Researcher: The target is UPF0251 protein Ana3638_07115, from bacteria, with this sequence: MPRSAKCRKVCAEFDHKVFTPEDNRLGYIVLSVDELEALRLCDLEDLEQEDAAKKMGISRGTFQRILYSGRHKTVEALCDGKGILVQGGNYEITERDCHCDFGCKRCKKQP

The starting nanobody, numbered sequentially along its chain, is: QVQLQESGGGLVQAGGSLRLSCAASGNPVEDLNMGWYRQAPGKEREFVAAILKDGDTSYADSVKGRFTISRDNAKNTVYLQMNSLKPEDTAVYYCASLVDNYWGQGTQVTVSS

In silico complex, binder last:
Amino acid sequence: MPRSAKCRKVCAEFDHKVFTPEDNRLGYIVLSVDELEALRLCDLEDLEQEDAAKKMGISRGTFQRILYSGRHKTVEALCDGKGILVQGGNYEITERDCHCDFGCKRCKKQP
Amino acid sequence: QVQLQESGGGLVQAGGSLRLSCAASGNPVEDLNMGWYRQAPGKEREFVAAILKDGDTSYADSVKGRFTISRDNAKNTVYLQMNSLKPEDTAVYYCASLVDNYWGQGTQVTVSS
């Protein structure tokens, strides 16, 4: 049986899923959970793309496509004054700390 | 075209509870990213809670643990259960479809001290 798209490992819990601009009449861009994780690992945690891809359990090529899509969507929202809605994606939450051996709150569950 | 009608607002004492309803027409609510916003006098409209197409929910920090968003697909209705209400929760509450930018008319919630 052929496999569909590989499930991306996400080691952060993203509690805030709706980001609303001051004038929220312009609609929302949908940013998937795996896109946000790619951005977090590469652009917030400063991992090299190869290392971030390993933490997500995907190829570097797949990671780069996810990352570039996430970057484009984020910048579009900022430039066009649109909100961001974090929704969907092909991912699973992992228990293991991906980069946050030093206490990153985003990699720990909060009550 | 989607139409949204809020109900369930009113006057309640601090510590009390209310449940707001948002009846939708035009599209099934399970095909929409639905949310609640509120606006107090002299303030910008602020996000309260959302229930997304995939069933995920999101809450503003100020309401986490006190408010619960849910939906009933058979009734095509979204609910906001508001518990442990505070005077600062006083506002007009609006139901919205986020991506499609549809808004209801609003329902007043007043929390007395």

Modeller: All structures and binding outcomes here are computed predictions, and none is a laboratory measurement.

Researcher: What does L98→V do? That CDR3 leucine rests against the target's V18 and Y28.

Modeller: Predicted binding is about level, so the starting design remains the incumbent, the best so far. Valine keeps Y28 but loses V18. Elsewhere, binder Y37 meets target T20 and binder K64 hydrogen-bonds to target H16, which may offset the shorter reach.

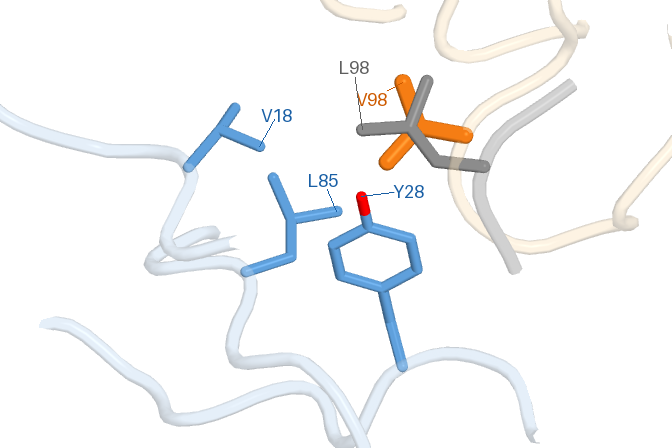
L98→V is shown near target V18, Y28 and L85, with the old side chain gray, the new one orange and target residues blue. In every panel, a dashed line is a polar contact in that particular model; the description keeps to bonds found in a majority of the models.

Researcher: And Y59→G, in CDR2, where the tyrosine has no steady contact with the target?

Modeller: The model hardly separates the two, and the incumbent stays. Glycine makes no lasting contact either, so the ring probably contributes little to this interface.

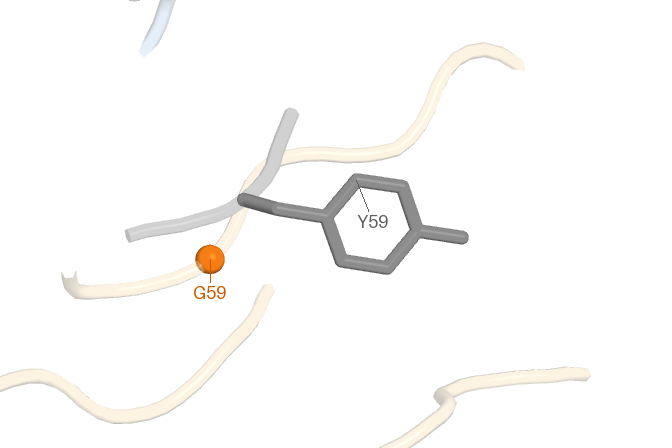
Y59→G is shown with no target residue near enough to draw.

Researcher: Binder D56, also in CDR2, lies against target K17. How does D56→N fare?

Modeller: It is predicted to impair binding and is dropped. The model cannot place this variant reliably, leaving no new contacts to read. Asparagine gives up a negative charge beside a lysine, but that alone does not establish the cause.

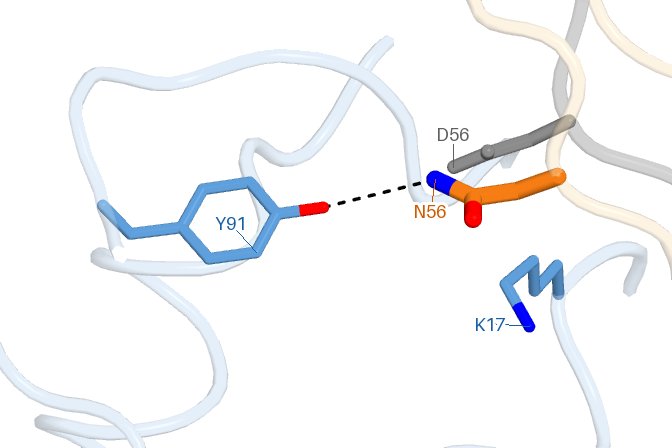
D56→N is shown with target K17 and Y91.

Researcher: What about V99→F? This CDR3 valine only grazes the target's Y28, V30 and L85.

Modeller: Phenylalanine comes out behind in the prediction, with no dependable pose, so valine stays. The neighbours are hydrophobic, but a rigid ring may need more room than they leave.

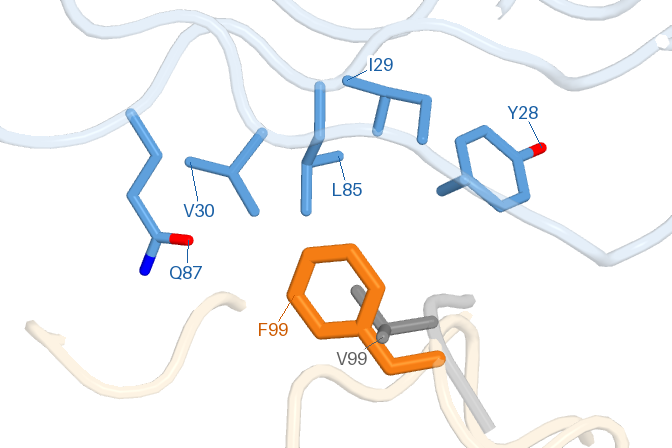
V99→F is shown among target Y28, I29, V30, L85 and Q87.

Researcher: In CDR2, A50 just brushes target V18. What happens with A50→W?

Modeller: That variant is less likely to bind, by the model, and is set aside. No convincing arrangement of the complex emerges. Going from a methyl group to the largest side chain plausibly crowds the surface facing V18.

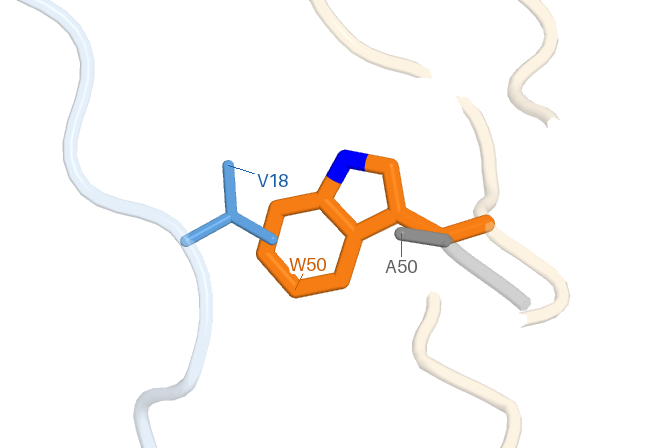
A50→W is shown beside target V18.

Researcher: And T57→Q, at a CDR2 threonine that only skims target K17?

Modeller: The prediction is essentially unchanged, and threonine is retained. Glutamine finds no steady partner, which suggests the faint K17 contact matters little.

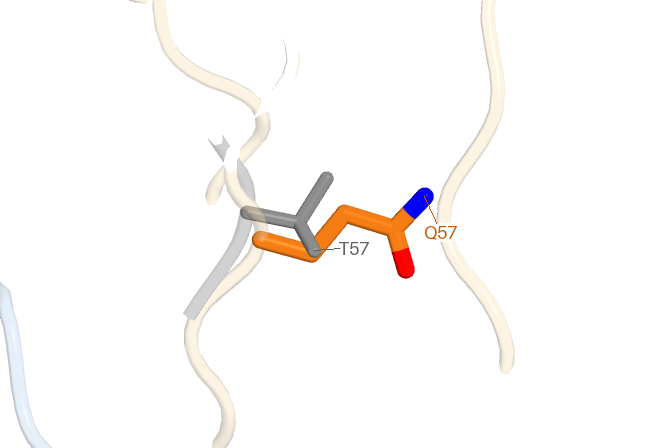
T57→Q is shown without target residues, as none lies close enough.

Researcher: Binder N101, in CDR3, has glancing contact with target R25 and L26. What does N101→S do?

Modeller: It is predicted to improve binding and becomes the incumbent. Serine hydrogen-bonds to the backbone of target G27. Binder L98 now pairs backbone to backbone with target G27 and Y28 and leans on L85, though it leaves V18, and binder S58 loses its hold on target K17. My inference is that a small polar side chain lets CDR3 settle close enough for the main chains to pair, as strands do in a sheet.

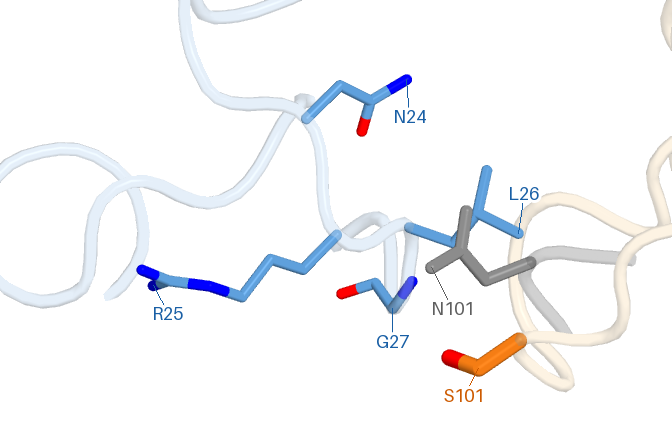
N101→S is shown with target N24, R25, L26 and G27.

Researcher: With binder L98 making those backbone bonds and lying against target Y28 and L85, how does L98→Q compare?

Modeller: It scores far below the incumbent in the prediction, so leucine stays. The model finds no trustworthy pose. Glutamine could in principle make the same backbone bonds, but its amide is poorly suited to burial between a tyrosine and a leucine. Since valine was tolerated earlier, hydrophobic character seems more important than exact length.

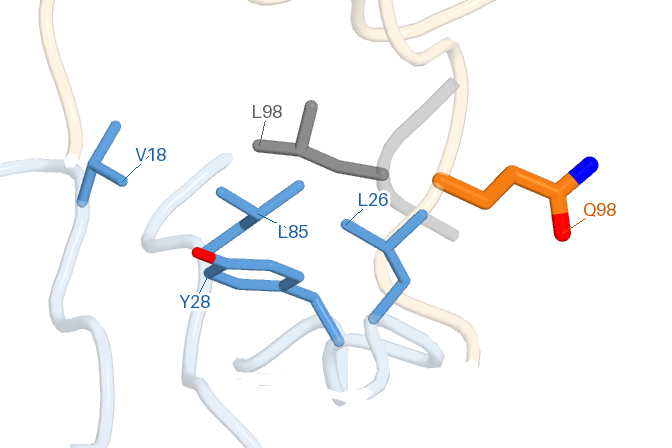
L98→Q, laid onto the earlier design's pose, is shown with target V18, L26, Y28 and L85.

Researcher: In the incumbent, binder D56 rests on target K17 and forms a salt bridge with it. What about D56→S?

Modeller: Serine comes out ahead in the prediction and is carried forward. It still touches K17, without the salt bridge. In the binder's framework, Y37 gains contact with target N24 and L26, and the backbone of R45 hydrogen-bonds to N24. The charge is evidently dispensable here. A smaller residue may let the nanobody seat differently, which asparagine might not allow, though that variant had a different background.

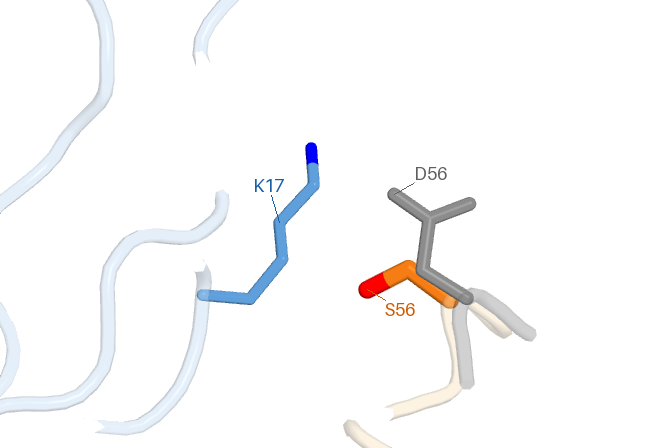
D56→S is shown beside target K17.

Researcher: What if N33→I and S101→M come together? Binder N33, in CDR1, touches target L85, while S101 lies against target L26 and bonds to the G27 backbone.

Modeller: The pair is predicted to impair binding severely and is discarded. No reliable complex is modelled. Methionine lacks serine's hydroxyl and isoleucine adds a bulky branch near the backbone, but the blame cannot be divided between them.

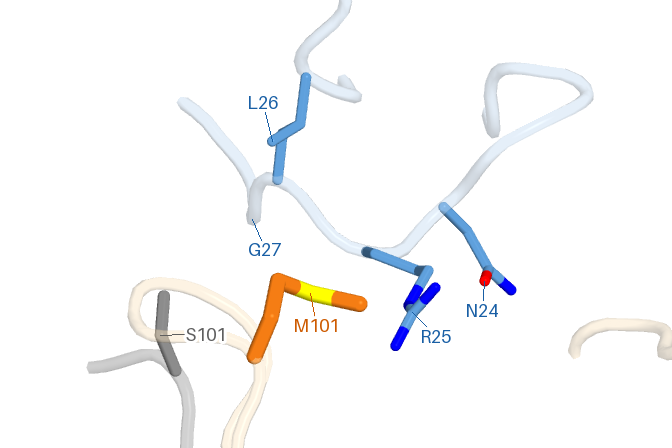
S101→M is shown with target N24, R25, L26 and G27.

Researcher: And N33→W alone, starting from that same contact with target L85?

Modeller: By the model it is less likely to bind, so asparagine remains. Tryptophan reaches target V30 as well as L85 and hydrogen-bonds to Q87, as does the backbone of binder K53. However, binder L52 loses L85. The large ring may displace a useful neighbour, so added contacts need not mean a better fit.

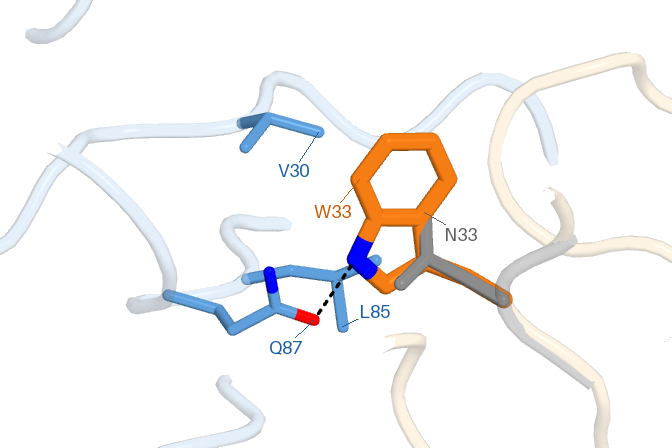
N33→W is shown with target V30, L85 and Q87.

Researcher: How about N33→Q with S58→A? The asparagine touches target L85, and the CDR2 serine now sits against target V18.

Modeller: Together they score above the incumbent in the prediction, and both are kept. Glutamine spans target V30, L85 and Q87, alanine keeps V18, and binder F47 gains target T20. Glutamine plausibly offers reach without tryptophan's bulk, while alanine suits a nonpolar neighbour. Neither change appears alone, so the credit belongs to the pair.

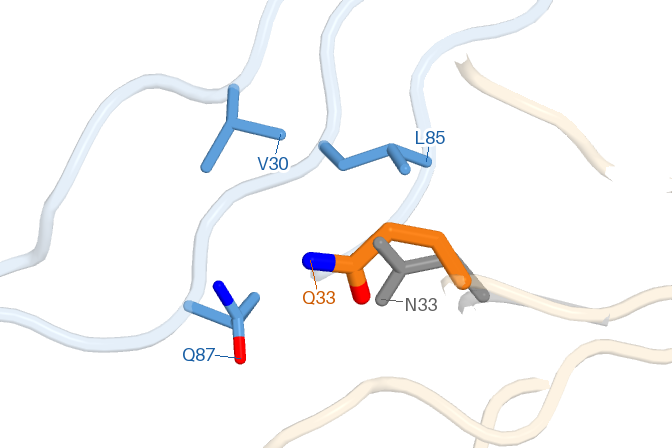
N33→Q is shown with target V30, L85 and Q87.

Researcher: Binder K53, in CDR2, is only in faint contact with target Q87. What does K53→L give?

Modeller: Predicted binding is impaired, and lysine stays. Leucine lies against Q87 and bonds to it through its backbone, but binder D54 loses its own backbone bond and packing there, and binder Q33 loses target V30. The loop seems to trade one hold on Q87 for another at a net cost.

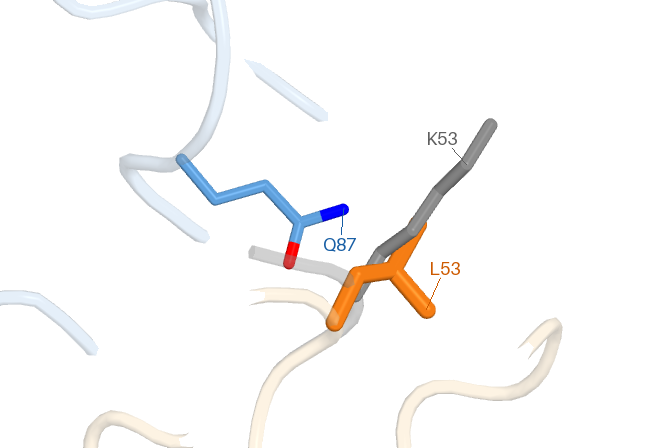
K53→L is shown beside target Q87.

Researcher: What about V99→L with S101→N? Binder V99 now rests on target Y28, and S101 still engages target L26 and the G27 backbone.

Modeller: This variant falls far behind in the prediction, lacks a credible pose and is not kept. Restoring asparagine undoes an earlier gain, so it probably contributes. Leucine may also crowd its site, but the pair cannot show that.

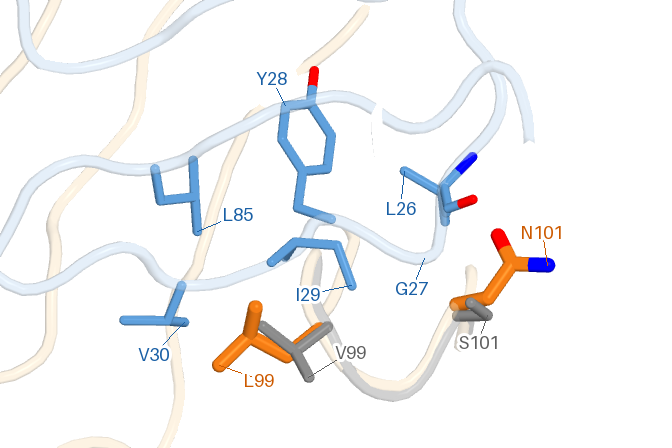
V99→L and S101→N, laid onto the earlier design's pose, are shown with target L26, G27, Y28, I29, V30 and L85.

Researcher: And Q33→N with V99→E? The glutamine covers target V30, L85 and Q87, and the valine touches target Y28.

Modeller: The model makes it much less likely to bind, and the incumbent holds. Asparagine keeps only L85, while glutamate touches V30 in place of Y28. Binder D54 also loses its contacts with target Q87 and G88. Shorter reach at 33 and a charge amid hydrophobic residues at 99 could each hurt.

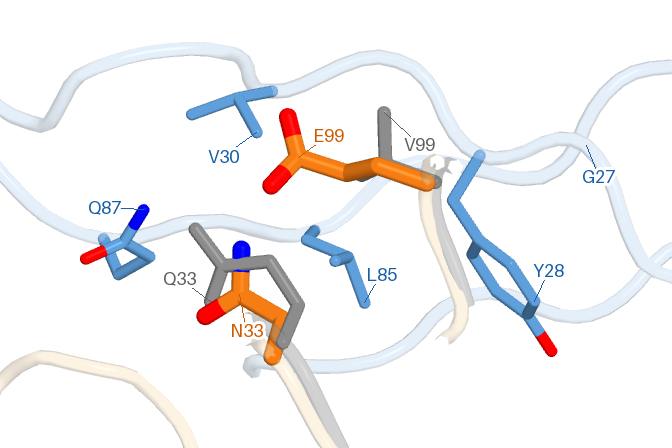
Q33→N and V99→E are shown with target G27, Y28, V30, L85 and Q87.

Researcher: How do S97→V and S101→Q fare? In CDR3, S97 grazes target L26, while S101 lies against it and bonds to the target's G27 backbone.

Modeller: They are predicted to impair binding greatly, and both serines stay. Valine makes no steady contact. Glutamine touches L26 and G27, but its hydrogen bond goes to the backbone of target R25. Binder L52 gains target V18, yet binder Q33 loses V30 and binder D54 loses its bonds to Q87 and G88. The longer side chain may shift the whole nanobody, although valine could be responsible too.

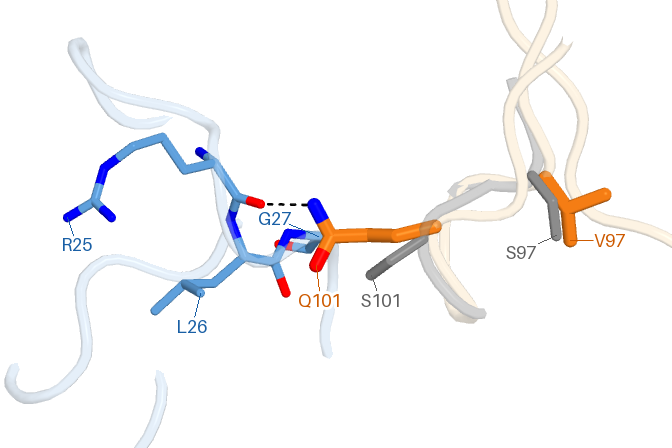
S101→Q and S97→V are shown with target R25, L26 and G27.

Researcher: Which design is best overall?

Modeller: The one carrying N33→Q, D56→S, S58→A and N101→S, which scores far above the start in the prediction and has a confidently modelled interface. Its sequence is: QVQLQESGGGLVQAGGSLRLSCAASGNPVEDLQMGWYRQAPGKEREFVAAILKDGSTAYADSVKGRFTISRDNAKNTVYLQMNSLKPEDTAVYYCASLVDSYWGQGTQVTVSS

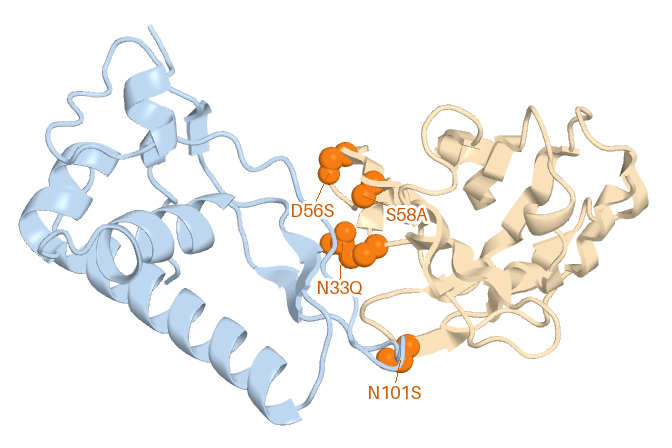
The whole final complex is shown with the target pale blue, the binder pale orange and the side chains that differ from the start as orange spheres.

Researcher: What does this target want from a binder?

Modeller: The predictions favor a CDR3 lying close along the target's L26, G27 and Y28. That means a hydrophobic residue at binder 98 with its backbone paired to the target's, a compact valine at 99, and a small hydrogen-bonding serine at 101. Binder A96, W103 and Y37 surround target L26, with Y37 also bonding to target Y28 and the R45 backbone to target N24.

Around target V30, L85 and Q87, they favor a flexible glutamine at binder 33, supported by L52 and by D54, which bonds to target Q87 and G88. Binder F47 and A58 give target V18 nonpolar cover, though A58 and Q33 are only supported as a pair. Serine at binder 56 is preferred to a salt bridge with target K17.

They disfavor large rings at binder 33, 50 and 99, glutamine at 98, asparagine at 56, and leucine at 53, which unsettles D54. Longer side chains at 101 and a charge at 99 also look unfavorable, although much of that evidence comes from paired changes.